The target is the bacterial ribosomal silencing factor RsfS.

Target sequence: MQTKEKKFVTLPTVDKVKAIIGWLEEKKARDIVAYDLAGQSPFAEALVIVTAGSVRHGQSLADHMLAMCNENNYEYLRMEGYQTGQWILVDLNDIIVNVFQPETRGLFKLESLWAKAPVLHDGRGEAAGGDDDL

Starting binder: MKKKNDEKMIDIAYAMLALIRRMLAKFRENPGQDGKDDPEFQKIKKKAEKLYKAVEKGNRDPKEMLKQAKDLFEEYEEFKKRR

The predicted pose of the binder on its target:
């Protein structure tokens, strides 16, 4: 039986980050920040950090992101922390997405690990996507 | 009350371990290096294993764990640049 090859999308990492941010915004993720790690660290090409309003919300963000990755042929390697939802890490190979509860995000300040990295996106302080129904 | 905090810290520690394990795995993708007897690589690996055990036990302050993880990432990146 031959091993089947799986084809993954060949988009630049920056374009994949933009899509991931959009998928997170669709599910009302808060305080989305993304860093460009290319040339900064072999660890990843990009780091995405987001806040969820509850454990269930964080799990929903992770589920949606995985569904969209599968639909668009993004590479997915592993996920950690899903069950208790305090810090869910989603490893998409070139992109690491981190979904935090607010208290946990404030405690670890993962952003400080790459304080010198270029910022791809900074959505902190923005309300969840808003239609102004007048 | 204390037991629920320990469970949260342990779960946070597993996310930290995922970051560290990815860092170590990416180092092994350098096939021109023989890390078997490299004392700098062994030192970094030993620190990562010690951090993993400390996190698994749940006896350490999470802020200190993050600081140690940051220091380890920096140490690894400097080592990688020299190789």
């Amino acid at each position: 039986m031959q091993t089947k090859e799986k084809k993954f999308v060949t988009l630049p990492t920056v374009d994949k980050v933009k899509a991931i941010i959009g998928w997170l915004e669709e599910k009302k993720a808060r305080d989305i920040v993304a860093y460009d790690l290319a040339g900064q660290s072999p660890f990843a090409e990009a780091l995405v950090i987001v806040t969820a309003g509850s454990v269930r919300h964080g799990q929903s963000l992770a589920d949606h992101m995985l569904a969209m990755c599968n639909e668009n042929n993004y590479e997915y390697l592993r996920m950690e922390g899903y069950q208790t939802g305090q810090w869910i890490l989603v490893d998409l190979n070139d992109i690491i997405v981190n979904v935090f509860q607010p208290e946990t995000r404030g405690l670890f300040k993962l952003e400080s690990l790459w304080a010198k990295a270029p910022v791809l996106h900074d959505g902190r302080g923005e309300a969840a996507g808003g239609d102004d129904d007048l | 009350m204390k037991k629920k905090n320990d469970e949260k810290m342990i779960d946070i520690a597993y996310a930290m371990l995922a970051l560290i394990r990815r860092m170590l795995a990416k180092f092994r993708e350098n096939p021109g290096q023989d890390g078997k007897d490299d004392p700098e690589f062994q030192k970094i690996k030993k620190k990562a294993e010690k951090l993993y055990k400390a996190v698994e036990k749940g006896n350490r302050d999470p802020k200190e764990m993050l600081k140690q993880a940051k220091d380890l990432f920096e140490e690894y990146e400097e080592f990688k640049k020299r190789r």

All structures and binding changes here are computed predictions, and none is measured.

## Mutant 1: positions 19 and 73

We begin with L19R and F73L, which give a predicted loss, so the starting design stays. In its first helix, Leu19 rests against the target's Phe43, Trp87 and Leu89; in its third, Phe73 meets the target's Leu113 and Trp114. The mutant cannot be placed reliably. Burying arginine's charge among oily side chains is a plausible cause, though both changes could contribute.

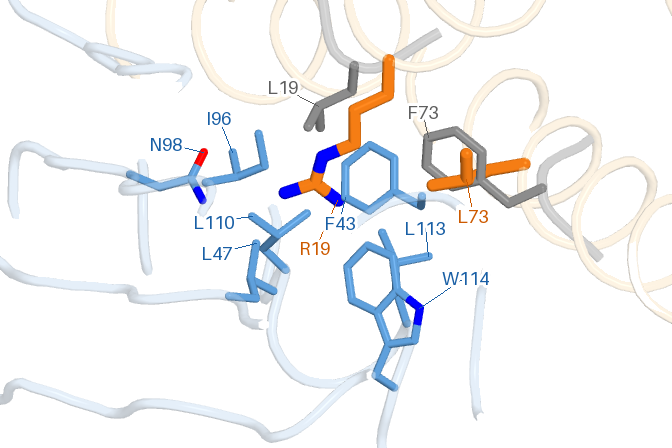
L19R and F73L overlaid on the earlier pose near Phe43, Leu113 and Trp114, with old side chains gray, new ones orange and target residues blue. Dashes in these pictures mark polar contacts in a single prediction; the text goes by what most predictions agree on, which may be fewer bonds.

## Mutant 2: positions 11, 16, 26 and 66

D11N, M16W, K26E and L66I also bring a predicted loss, and are dropped. The binder's Asp11 had hydrogen-bonded to target Thr84, while its Met16 and Leu66 lay against target Trp87 and Phe108, respectively. Bulky tryptophan may crowd that surface, but without a dependable model of the complex we cannot single out a change.

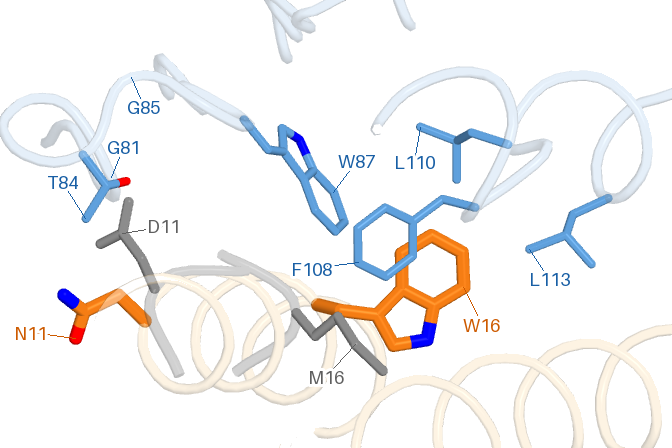
D11N and M16W beside the target's Thr84, Trp87 and Phe108.

## Mutant 3: positions 19 and 80

With L19F and K80L we get a predicted gain, and carry both forward. The binder's Phe19 keeps leucine's partners and also reaches the target's Leu110, Leu113 and Trp114. Its Leu80, replacing a lysine that grazed target Pro42, finds no lasting contact. The likely explanation is that the aromatic ring fills the hydrophobic pocket more completely.

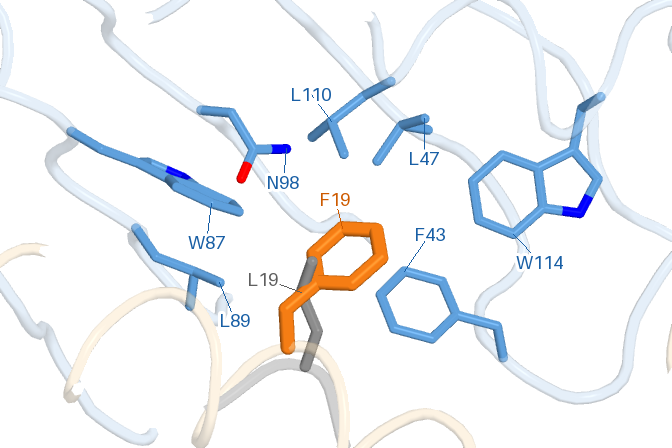
L19F among the target's Phe43, Trp87, Leu89, Leu110 and Trp114.

## Mutant 4: positions 15 and 22

A15I with R22F produces a large predicted loss, and neither is kept. The binder's Ala15 sat against target Trp87. Its Arg22 formed a salt bridge with target Asp91 and hydrogen bonds to the backbone of Phe43 and Asn93. Phenylalanine can supply neither interaction, and isoleucine may be too large at 15, although no trustworthy pose emerges to check this.

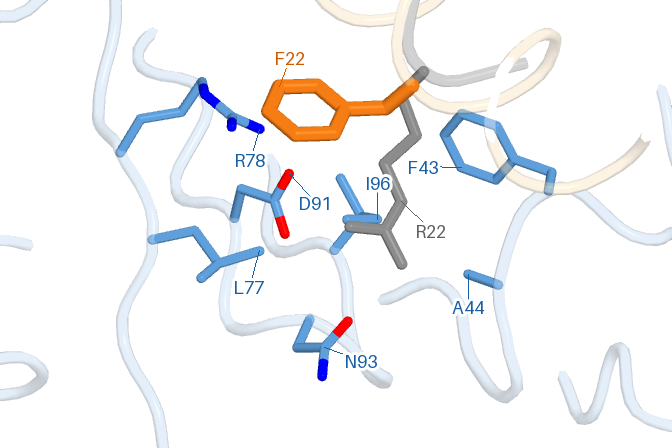
R22F overlaid on the earlier pose near the target's Phe43, Asp91 and Asn93.

## Mutant 5: positions 4, 11, 18 and 73

Next come K4Y, D11E, A18Y and F73L, a predicted gain that becomes the best design so far. Binder Tyr4, at a previously idle loop position, touches the target's Gln86 and Leu107 and hydrogen-bonds to Thr104. Glu11, longer than aspartate, keeps the bonds to target Thr84 and adds one to the Gln83 backbone.

Where alanine met only target Glu80, Tyr18 also covers Arg78 and Leu89 and hydrogen-bonds to Asp91. Binder Leu73 makes less contact than phenylalanine did, so the additions probably outweigh it.

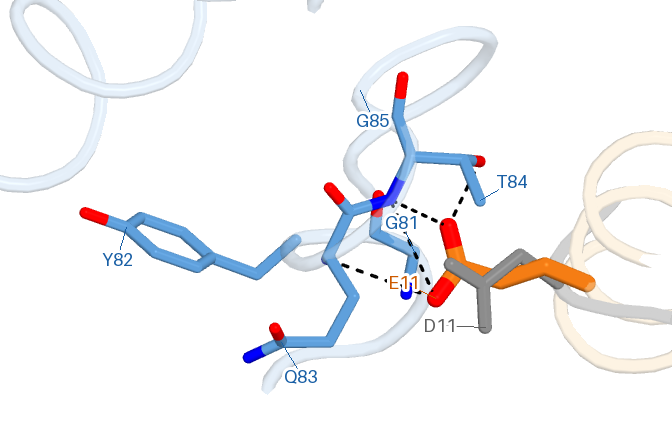
D11E beside the target's Gly81, Gln83 and Thr84.

## Mutant 6: position 73

L73H alone gives a predicted loss, so leucine stays. Leucine only brushed the target's Leu110 and Leu113, and histidine actually sits against Leu113, although binder Lys70 loses touch with target Leu107. Perhaps a polar ring suits this greasy patch poorly; the contacts do not settle it.

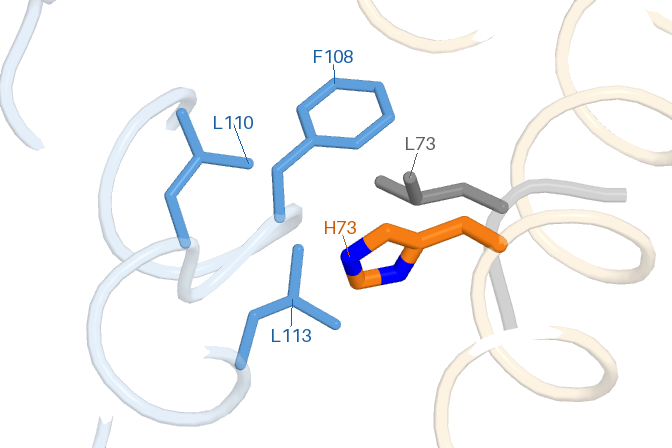
L73H near the target's Phe108, Leu110 and Leu113.

## Mutant 7: positions 16 and 70

M16T and K70I yield a predicted gain and are both adopted. Binder Thr16 gives up methionine's contact with target Trp87 but keeps Phe108. Ile70 meets the target's Leu107 and Phe108, just as lysine did, and binder Leu73 now reaches Phe108 too. Replacing a charge with hydrocarbon beside these nonpolar residues may be what helps.

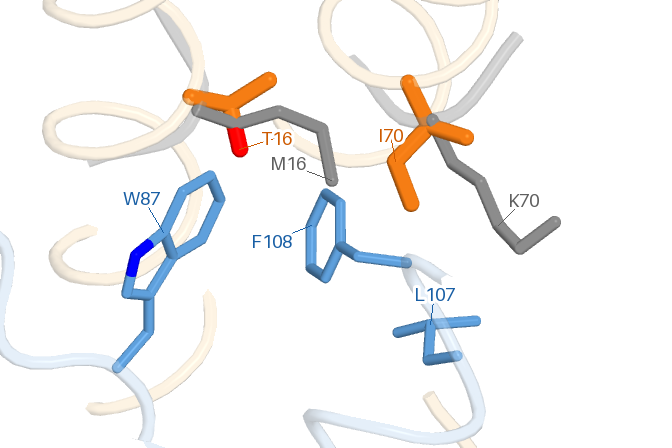
K70I and M16T by the target's Trp87, Leu107 and Phe108.

## Mutant 8: positions 15, 70, 73 and 77

For A15D, I70Y, L73E and E77L, the predicted loss is large, and we discard the set. The original residues lay against the target's Trp87, Leu107, Phe108 and Leu113. No convincing complex is found for the mutant. Acids at 15 and 73 would face hydrophobic surfaces, probably a costly place for charges that prefer water.

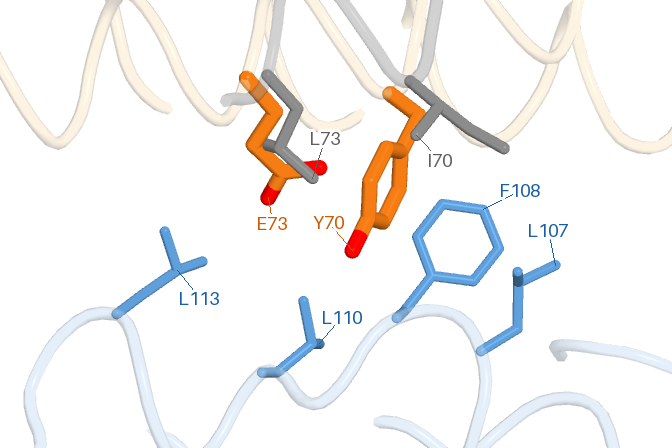
I70Y and L73E overlaid on the earlier pose near the target's Leu107, Phe108 and Leu113.

## Mutant 9: position 8

K8F by itself causes a large predicted loss and is rejected. Binder Lys8 lay along the target's Thr84 and Gln86, whereas phenylalanine keeps only Gln86. Nearby, binder Tyr4 loses both its contact with Gln86 and its hydrogen bond to target Thr104. A rigid ring seems to disturb this polar corner.

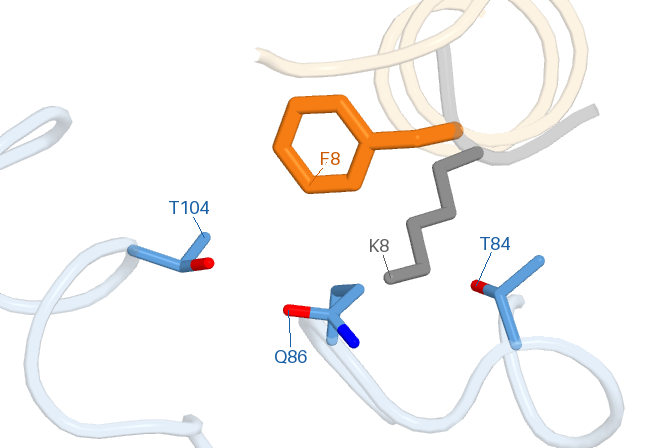
K8F beside the target's Thr84, Gln86 and Thr104.

## Mutant 10: positions 7 and 77

The pair E7T and E77Q comes out as a predicted loss, so both glutamates remain. Binder Glu7 hydrogen-bonded to target Gln83 and leaned on Thr84; the shorter threonine drops that bond and hardly reaches Thr84. Gln77 preserves the contact with target Leu113. That points toward position 7, though the lost charge at 77 could matter too.

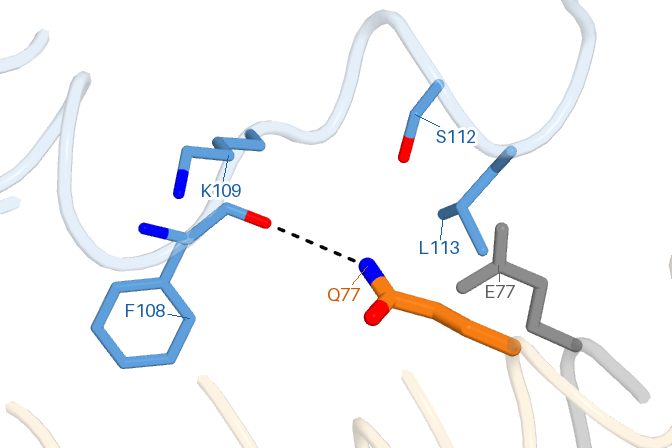
E77Q near the target's Lys109, Ser112 and Leu113.

## Mutant 11: positions 19, 27, 33 and 73

A large predicted loss follows F19I, F27L, Q33D and L73V, and none goes forward. Binder Phe19 had filled the pocket around the target's Phe43, Leu47, Trp87 and Trp114, and Leu73 had met Phe108; positions 27 and 33 made little or no contact. The mutant's placement is uncertain, but the smaller, branched replacements at 19 and 73 plausibly leave gaps.

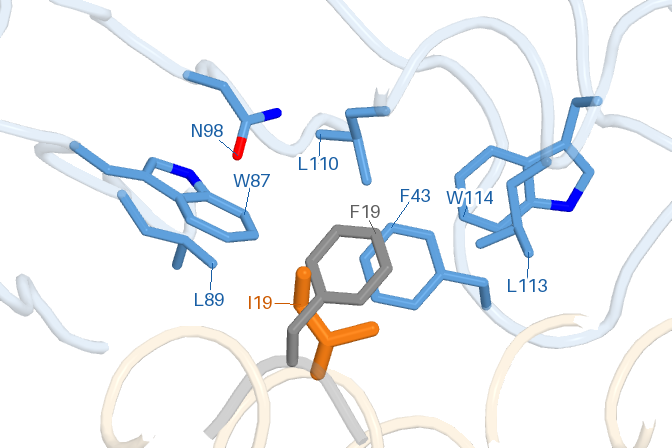
F19I among the target's Phe43, Trp87, Leu89 and Trp114.

## Mutant 12: position 22

Reversing one charge with R22E leads to a large predicted loss, so arginine stays. Its salt bridge and backbone hydrogen bonds vanish, and glutamate sits close to the target's equally negative Asp91. Binder Lys26 takes over the bonds to Asp91 and the Asn93 backbone, apparently without making up the difference. This site seems to want a positive hydrogen-bond donor at 22.

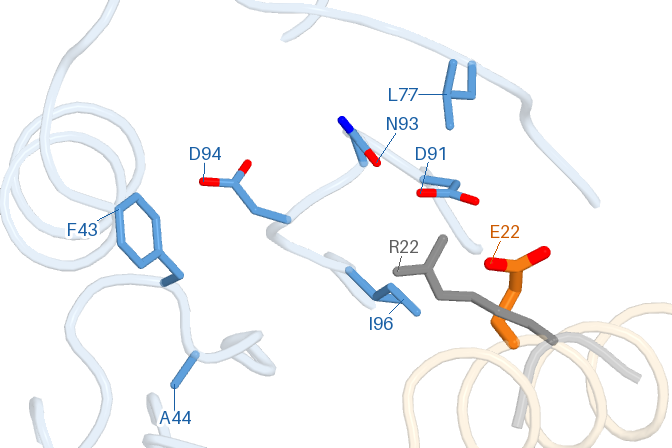
R22E near the target's Phe43, Asp91 and Asn93.

## Mutant 13: positions 8, 12, 15 and 26

K8Q, I12M, A15T and K26R together deliver a predicted gain, making this the best design so far. Binder Gln8 and Met12 retain their predecessors' partners. Thr15 extends alanine's contact with target Trp87 to Glu80 and Leu89, and Arg26 forms a salt bridge with target Glu45 that lysine lacked. These additions may offset contacts lost at binder positions 19, 22 and 73.

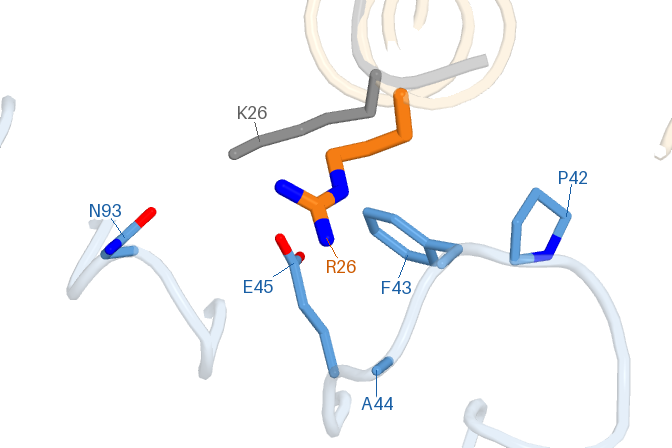
K26R beside the target's Pro42, Phe43 and Glu45.

## Mutant 14: positions 11, 22, 34 and 73

Combining E11D, R22P, D34Q and L73A results in a predicted loss, and we keep none of them. Binder Asp11 no longer reaches target Gln83. Pro22 gives up the bonds to target Asp91 and Asn93, and may strain its helix. Ala73 loses target Leu113, while position 34 stays out of contact. Any of the lost interactions could be responsible.

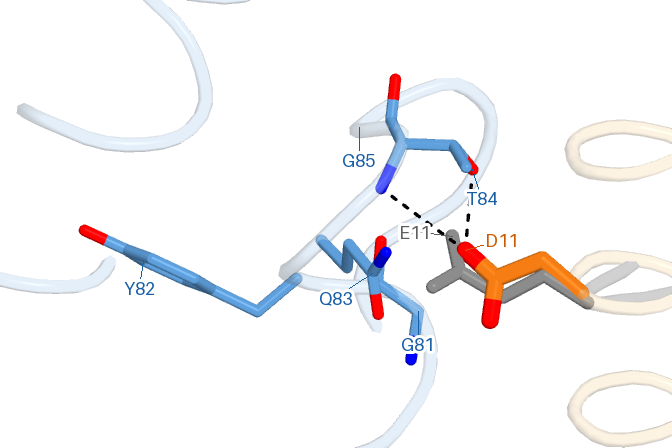
E11D beside the target's Gly81, Gln83 and Thr84.

## Mutant 15: positions 3, 28, 74 and 76

K3N, R28E, E74Y and Y76F register a predicted gain and are all retained. None of these binder positions held a persistent contact before, and only Tyr74 does now, lying against target Leu113 and hydrogen-bonding to the Phe108 backbone. That pairing of ring and hydroxyl is the likeliest contributor. Elsewhere, binder Phe19 regains target Trp114 but loses Leu47, and Arg26 loses its salt bridge.

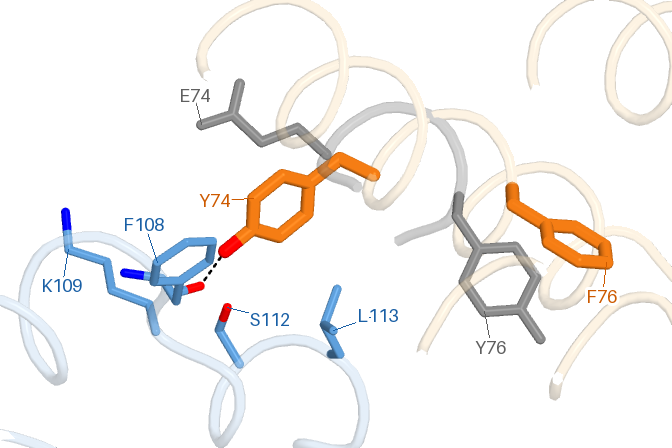
E74Y and Y76F with the target's Phe108, Ser112 and Leu113.

## Mutant 16: position 23

M23A on its own is a predicted gain, and it stays. Methionine touched target Phe43; alanine touches Pro42 as well. Binder Arg26 recovers its salt bridge with target Glu45, Phe19 regains Leu47, and Leu73 reaches Phe43, although Arg22 and Arg26 stop leaning on Phe43. The smaller side chain may let the helices settle more comfortably around this target loop.

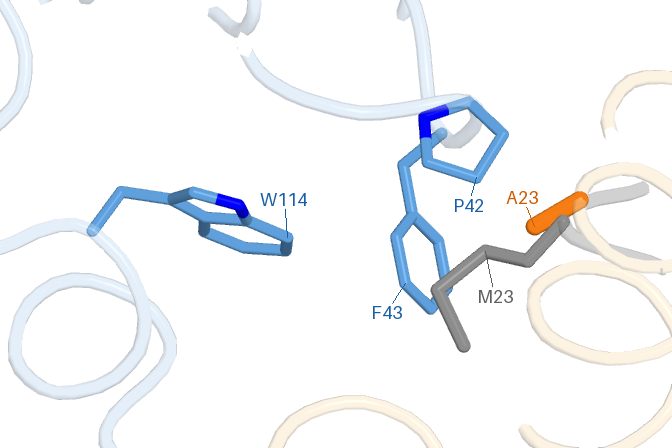
M23A beside the target's Pro42, Phe43 and Trp114.

## What the target wants

Mutant 16 is the best design overall, with a confidently modelled interface and a large predicted gain over the start.

Final binder: MKNYNDEQMIEMAYTTLYFIRRALARFEENPGQDGKDDPEFQKIKKKAEKLYKAVEKGNRDPKEMLKQAIDLLYEFEEFLKRR

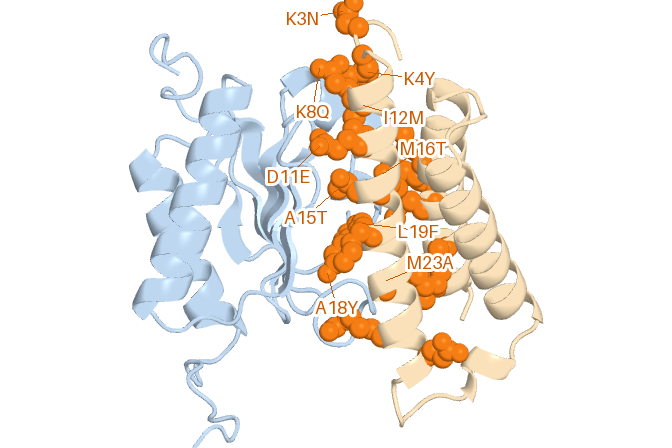
The final complex, with the target pale blue, the binder pale orange and side chains that differ from the start as orange spheres.

The predictions favor a first helix anchored by phenylalanine at 19, in the target's hydrophobic pocket around Phe43 and Trp87, and arginine at 22, paired with target Asp91. Nearby, they favor compact side chains: alanine at 23 and, in combination with other changes, threonine at 15 and 16. Along the third helix, nonpolar residues at 70 and 73 suit the target's Leu107, Phe108 and Leu113.

Around this core, the favored designs place tyrosines at 4, 18 and 74, each offering a ring and a hydrogen bond. Glutamates at 7 and 11 face the target's Gln83–Thr84 loop, and arginine at 26 meets its Glu45. These residues were tested only in groups, so their individual worth is less certain.

The clearest things to avoid are an acid at 22, phenylalanine in place of a flexible polar residue at 8, and histidine at 73. More tentatively, the predictions argue against charges at 15, 19 or 73, and against shrinking the ring at 19.